# Designing a minibinder against the FAD assembly factor SdhE

The target was SdhE from Alphaproteobacteria, a protein that helps attach FAD to succinate dehydrogenase. Its site comprised an exposed strand, the segments flanking it, and a helix bearing tryptophan and basic side chains. All structures were computed, and every effect on binding described here came from calculation rather than experiment.

Target sequence: MPGKSLTSVKRGLRIAGRTLTVHISLKFDRGRSTMNYADRRKRALWRAGHRGTRELDLLMSQFAQDFLPTSETATQDAAQRMEQIEALQQVNDPDVQVWLQNPDSIPAELPEPLLSALRSFEYRT

Starting binder, 85 residues: SNEALLNFATKIMPDIAPKLDKLTSSKKGKKKLNDFVKRQNRKYKGVRMSAFVSDNGDVEIEITGESADKIKSQFEKLKKFVLAA

Here is the predicted structure of the unmutated complex.
Amino acid sequence: MPGKSLTSVKRGLRIAGRTLTVHISLKFDRGRSTMNYADRRKRALWRAGHRGTRELDLLMSQFAQDFLPTSETATQDAAQRMEQIEALQQVNDPDVQVWLQNPDSIPAELPEPLLSALRSFEYRT
Amino acid sequence: SNEALLNFATKIMPDIAPKLDKLTSSKKGKKKLNDFVKRQNRKYKGVRMSAFVSDNGDVEIEITGESADKIKSQFEKLKKFVLAA
């Protein structure tokens, strides 16, 4: 029998030009504690496409698609890459956009393989 | 104010949480939610809704709009839909 299901509510507001974006995240306790890799990848790609400006949406979506293996077993570092993309998505959007557009701006202390991937990223039309 | 908008949206979501949890616990219910979102985006201009539902039951909702009033209106429509589903 379900008891108390809602365990977390997170909220955010973003402003892009003259538009506002409200983001609400709800976590429900359904007896599973972790997402599998495929679900985490889908969420990361969804988040990448919902940054609030068209330019950053396009940049982040393409970077995340390139950076994240399509399956957990495609590379040995898939889990590491997932953690790194999730951390990248917590960085201020203006900073990330500058990094994606200007390789020289990227902090040298970022972990591999993220650092090399950012430095080599070229947006494709 | 922007904080009042956040508080409005935050207040609505817990109120509908039990039914939202039930709605998004099945493939059919997830499809109903996605279809609702598509209908809202076709019907209303100046505002856009997006949703992600994970297999483990986490739900992310995002509403972007030209004004706080348009965003509030879409949260109320979402509430009405979830409570009726």

The binder's second strand paired with the target's strand from Leu20 to Leu26. Its first helix ran past target Arg11, Leu13, Phe28 and Arg30, while its first strand lay against target Trp46 and His50. Each variant was made from the current lead, initially the starting binder, and compared with it.

## Leucine 6 to phenylalanine

Changing leucine 6 to phenylalanine weakened predicted binding. In the binder's first helix, leucine had rested on target Gly12 and Leu13. The ring shifted to Arg11 and Gly12, and binder Ile71 lost target Val22, suggesting that an aromatic group fitted this hydrophobic patch poorly.

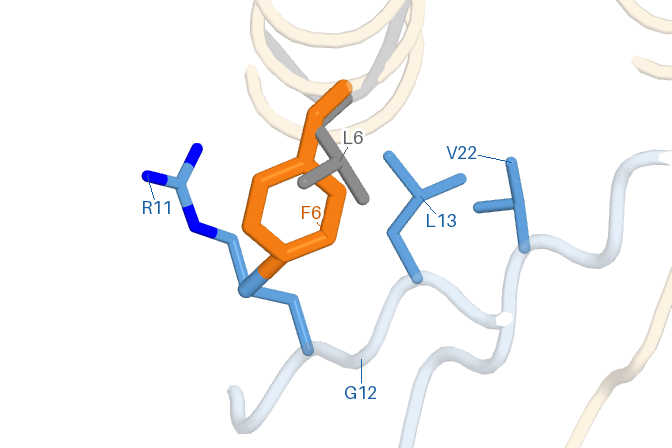
Leucine 6 to phenylalanine near target Arg11, Gly12 and Leu13, with the old side chain gray, the new one orange and target residues blue. Each close-up shows one of several predicted models, with close polar atoms joined by dashes; the text goes by what most predictions agree on, which may be fewer bonds.

## Glutamate 60 to aspartate

Shortening glutamate 60 to aspartate was predicted to be damaging. This second-strand residue kept its hydrogen bond to target His23 and salt bridge with Arg47, and added a bridge to Arg43. However, it left Ser25 and Trp46, and binder Ala51 lost its backbone hydrogen bond to that tryptophan. Glutamate's reach probably mattered more than extra charge pairing.

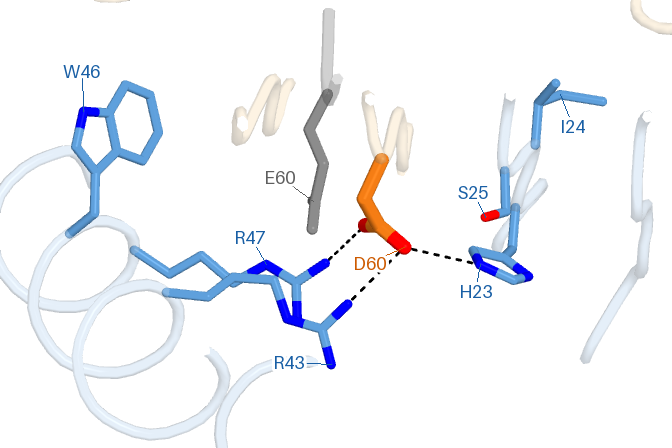
Glutamate 60 to aspartate among target His23, Arg43, Trp46 and Arg47.

## Glutamate 62 to threonine

With glutamate 62 changed to threonine, the modelled interaction became much stronger, and this variant became the current lead. Glutamate had formed a salt bridge with target Arg14 and touched Thr21, His23, Trp46 and His50. Threonine kept only His23 and Trp46, while strand pairing extended to join binder Gly57 and target Phe28. A compact, neutral, beta-branched residue plausibly suited both the strand and the space between those rings.

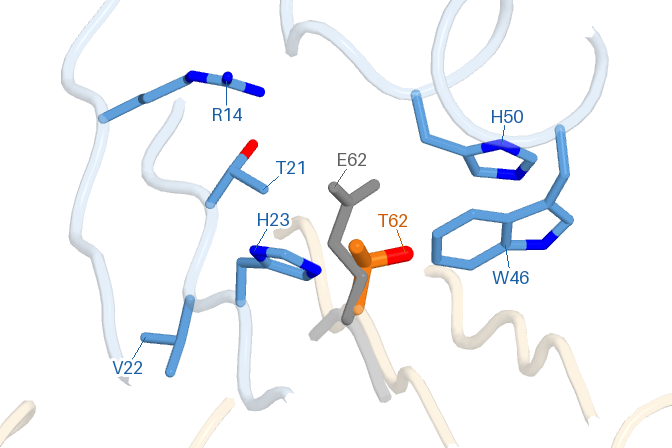
Glutamate 62 to threonine beside target Arg14, His23, Trp46 and His50.

## Threonine 24 to tyrosine

The substitution of threonine 24 to tyrosine was expected to hurt. From the first helix, threonine had made hydrogen bonds with target Arg30, including through the backbone. Tyrosine found no lasting contact, and binder Gly57 came unpaired from target Phe28. Its hydroxyl was probably too far out to replace threonine's.

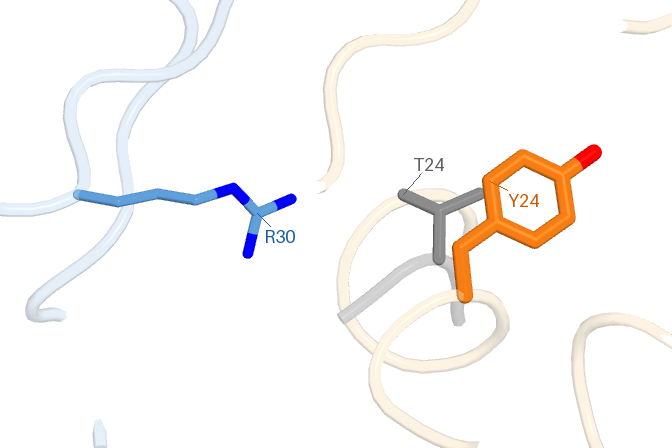
Threonine 24 to tyrosine near target Arg30.

## Proline 18 to histidine

Predicted binding was weaker for proline 18 to histidine. Both residues only grazed the target's amino terminus, so direct contacts explained little. Elsewhere, binder Thr24, Ala51 and Gly57 lost backbone hydrogen bonds to the target. Proline may have shaped the first helix in a way that supported the wider fit.

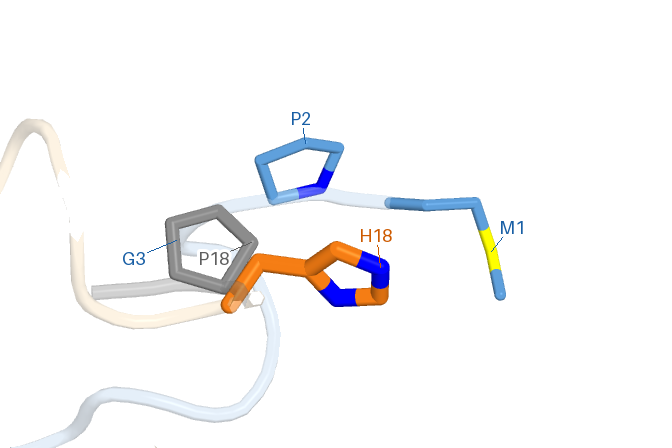
Proline 18 to histidine near target Met1, Pro2 and Gly3.

## Serine 50 to tyrosine

Changing serine 50 to tyrosine was predicted to destabilize the complex severely. This first-strand serine had nestled against target Trp46 and His50 and hydrogen bonded to both. Tyrosine still touched the rings but made neither bond, and neighboring binder Ala51 lost its backbone bond to Trp46. The added bulk likely crowded a tight junction.

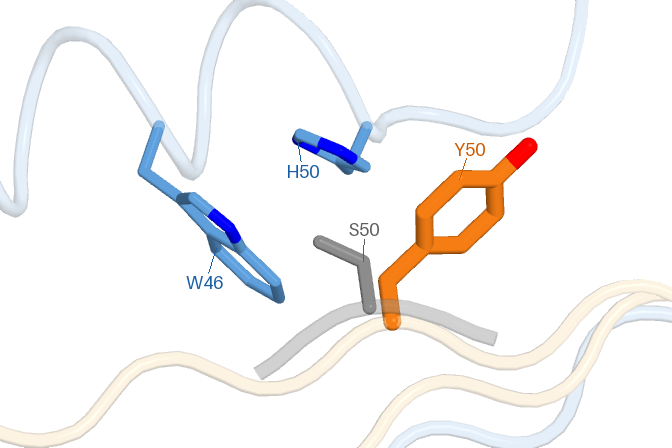
Serine 50 to tyrosine against target Trp46 and His50.

## Isoleucine 61 to arginine

The modelled interaction was far weaker with isoleucine 61 changed to arginine. Backbone pairing with target Ile24 survived, although the pairing of binder Gly57 with target Phe28 did not. The side chain's own contacts gave no explanation. Since alternate residues along this binder strand were hydrophobic, arginine may have introduced a charge on a buried face.

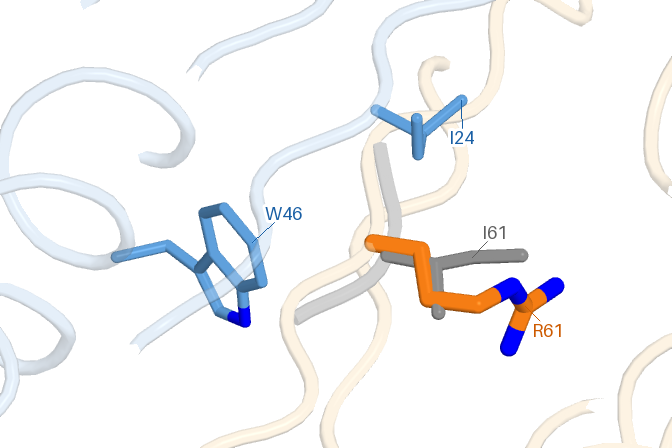
Isoleucine 61 to arginine near target Ile24 and Trp46.

## Alanine 17 to lysine

Alanine 17 to lysine, in the first helix, was predicted to be damaging. Lysine preserved alanine's contact with target Phe28, but binder Leu6 left target Gly12 and binder Asp21 lost its hydrogen bond to target Ser5. A long, charged side chain may have unsettled the helix on this nonpolar surface.

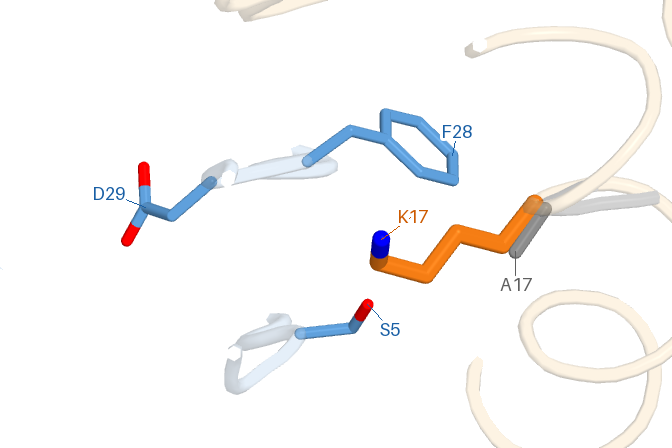
Alanine 17 to lysine near target Ser5, Phe28 and Asp29, with the old binder laid onto the new pose.

## Alanine 17 to arginine

Changing alanine 17 to arginine also weakened predicted binding. Arginine gave up target Phe28 and merely brushed Ser5 and Thr7, while binder Leu6 drew away from target Arg11 and Gly12. Together with lysine, this suggested that positive charge suited the position poorly.

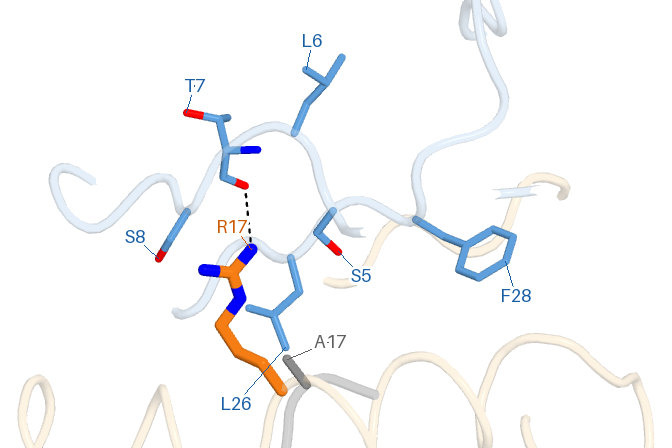
Alanine 17 to arginine near target Ser5, Thr7 and Phe28.

## Glycine 57 to glutamine

The substitution of glycine 57 to glutamine was expected to hurt. Glutamine retained the backbone pairing with target Phe28 and added contact with Arg32, so no lost interaction accounted for the result. Where the binder's loop entered its second strand, the backbone may have needed angles that glycine adopts most easily.

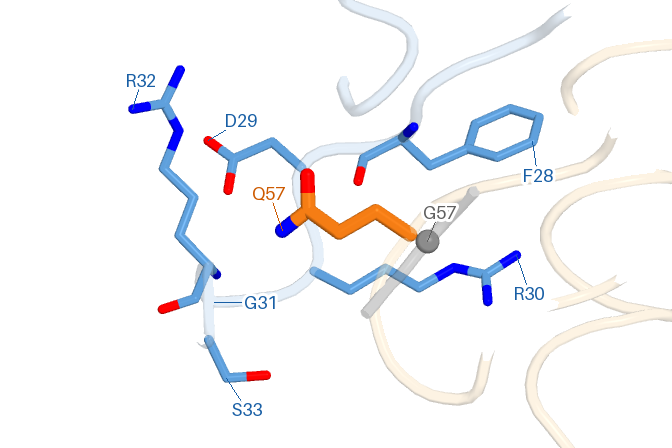
Glycine 57 to glutamine beside target Phe28 and Arg32.

## Serine 50 to glycine

Serine 50 to glycine was predicted to be advantageous, and it joined Thr62 in the current lead. Glycine surrendered the hydrogen bonds to target Trp46 and His50 and scarcely touched either. In exchange, binder Arg48 gained a salt bridge with target Asp57 and a hydrogen bond to the Gly49 backbone, and binder Thr64 met target Gly52. Removing the side chain apparently allowed a closer approach, consistent with tyrosine having crowded the same spot.

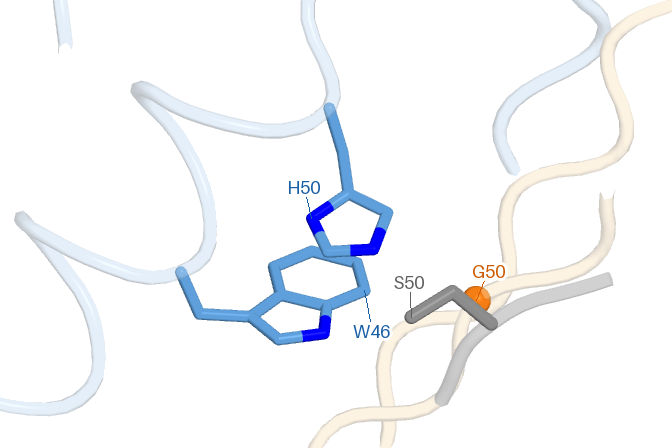
Serine 50 to glycine beside target Trp46 and His50.

## Lysine 30 to arginine

Changing lysine 30 to arginine left predicted binding essentially unchanged, so it was not kept. Lysine, in the binder's second helix, had no consistent partner on the target. Arginine brought its positive charge toward the target's own Arg30, with no evident penalty.

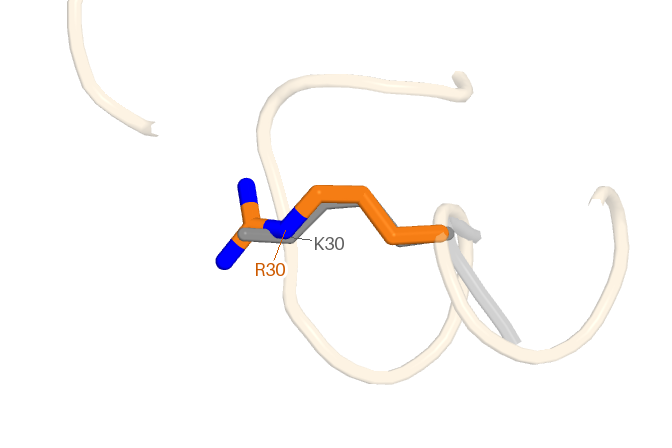
Lysine 30 to arginine, with no target residue close enough to be drawn.

## Glutamate 66 to lysine

Glutamate 66 to lysine was predicted to be tolerated, but did not displace the current lead. In the loop after the second strand, glutamate had only skimmed target Arg18, and lysine skimmed Arg18 and Thr19. Such loose contact probably explained why reversing the charge mattered so little.

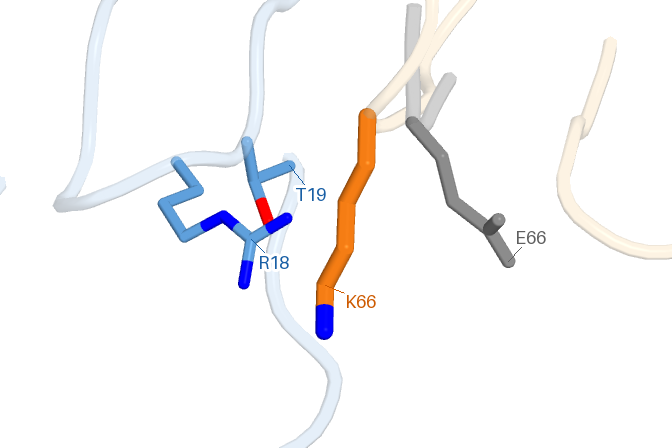
Glutamate 66 to lysine near target Arg18 and Thr19.

## Leucine 20 to serine

The modelled interaction weakened when leucine 20 was changed to serine. Leucine had only lightly touched target Leu26, Phe28 and Arg30, and serine still grazed the first two. However, its helix neighbors loosened: Ala17, Asp21 and Thr24 lost interactions with target Phe28, Ser5 and Arg30, respectively. Leucine's hydrophobic bulk likely held this stretch in position.

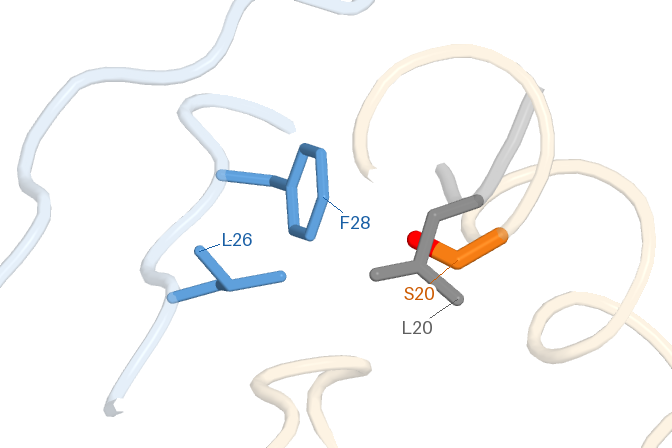
Leucine 20 to serine near target Leu26 and Phe28.

## Serine 25 to valine

Serine 25 to valine was expected neither to help nor to hurt, and serine stayed. Valine, in the first helix, lay against target Arg30, which serine had hardly reached. Nonpolar contact with a flexible loop arginine seemed to be worth little.

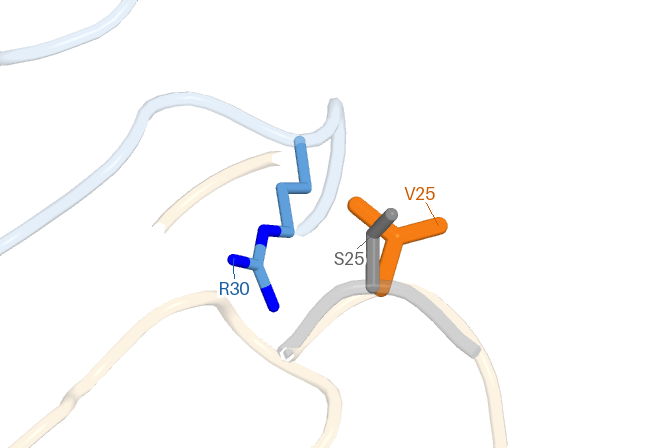
Serine 25 to valine beside target Arg30.

## Leucine 6 to isoleucine

Predicted binding held steady with leucine 6 changed to isoleucine, and leucine was retained. Isoleucine covered the same target residues, Gly12 and Leu13. Taken with the phenylalanine variant, this suggested that the patch preferred a medium aliphatic side chain, with either branching pattern.

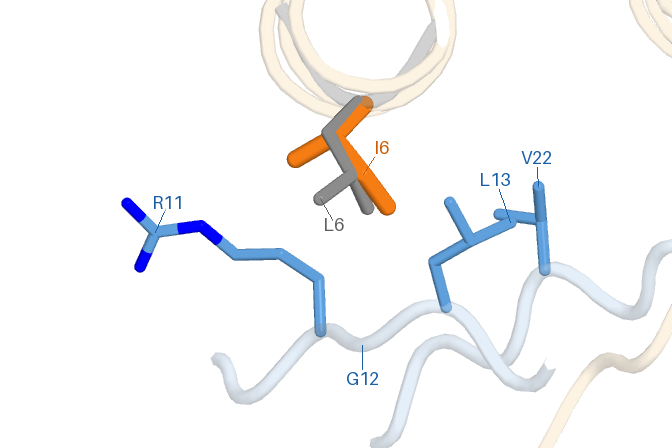
Leucine 6 to isoleucine against target Gly12 and Leu13.

## Alanine 17 to phenylalanine

Alanine 17 to phenylalanine was predicted to be tolerated, without a gain that would carry it forward. The ring traded target Phe28 for Leu6, Val9 and Leu26, all hydrophobic. Because a large nonpolar residue fitted, the trouble with lysine and arginine here was probably charge rather than size alone.

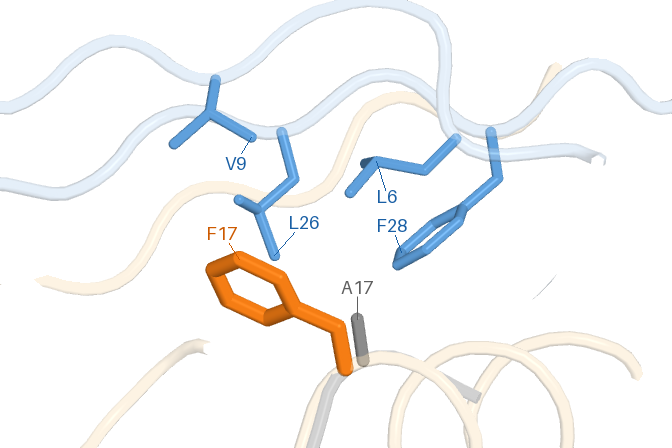
Alanine 17 to phenylalanine among target Leu6, Val9, Leu26 and Phe28.

## Asparagine 2 to proline

Changing asparagine 2 to proline made no appreciable difference to the modelled interaction and was not adopted. Asparagine had leaned on target Leu13, whereas proline just brushed Leu13 and Ile15. The contact appeared dispensable, and proline is generally accommodated at the start of a helix.

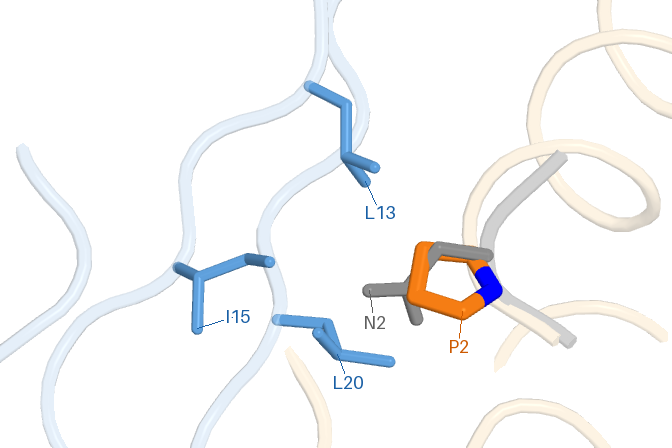
Asparagine 2 to proline near target Leu13 and Ile15.

## The final design and what the target favored

The best design carried glutamate 62 to threonine and serine 50 to glycine. Its predicted binding was much stronger than that of the starting binder, and its interface was modelled with confidence.

Final binder: SNEALLNFATKIMPDIAPKLDKLTSSKKGKKKLNDFVKRQNRKYKGVRMGAFVSDNGDVEITITGESADKIKSQFEKLKKFVLAA

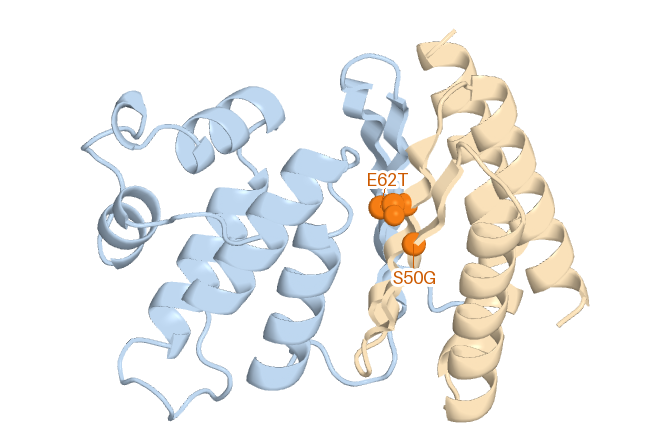
The whole final complex, with the target pale blue, the binder pale orange and the side chains that differ from the start as orange spheres.

The predictions favored an interface built on backbone pairing of binder residues 57 to 65 with target Leu20 to Phe28. Along that binder strand, they preferred glycine at 57, hydrophobic isoleucine at 61, compact threonine at 62, and a glutamate at 60 long enough to engage both target Trp46 and Arg47. Beside target Trp46 and His50, binder position 50 did best with no side chain, in a pose where binder Arg48 reached target Asp57. Binder Phe52 packed against the target helix, while Ile71 and Phe75 covered the target strand's hydrophobic face.

In the binder's first helix, the predictions favored an aliphatic residue at 6, a nonpolar one at 17, proline at 18 and leucine at 20, with Asp21 and Thr24 holding target Arg30. Binder positions 2, 25, 30 and 66 accepted the substitutions tried without benefit. The choices to avoid were aromatic bulk at 6, 24 and 50, positive charge at 17 and 61, and trading a well-fitting residue merely for another salt bridge.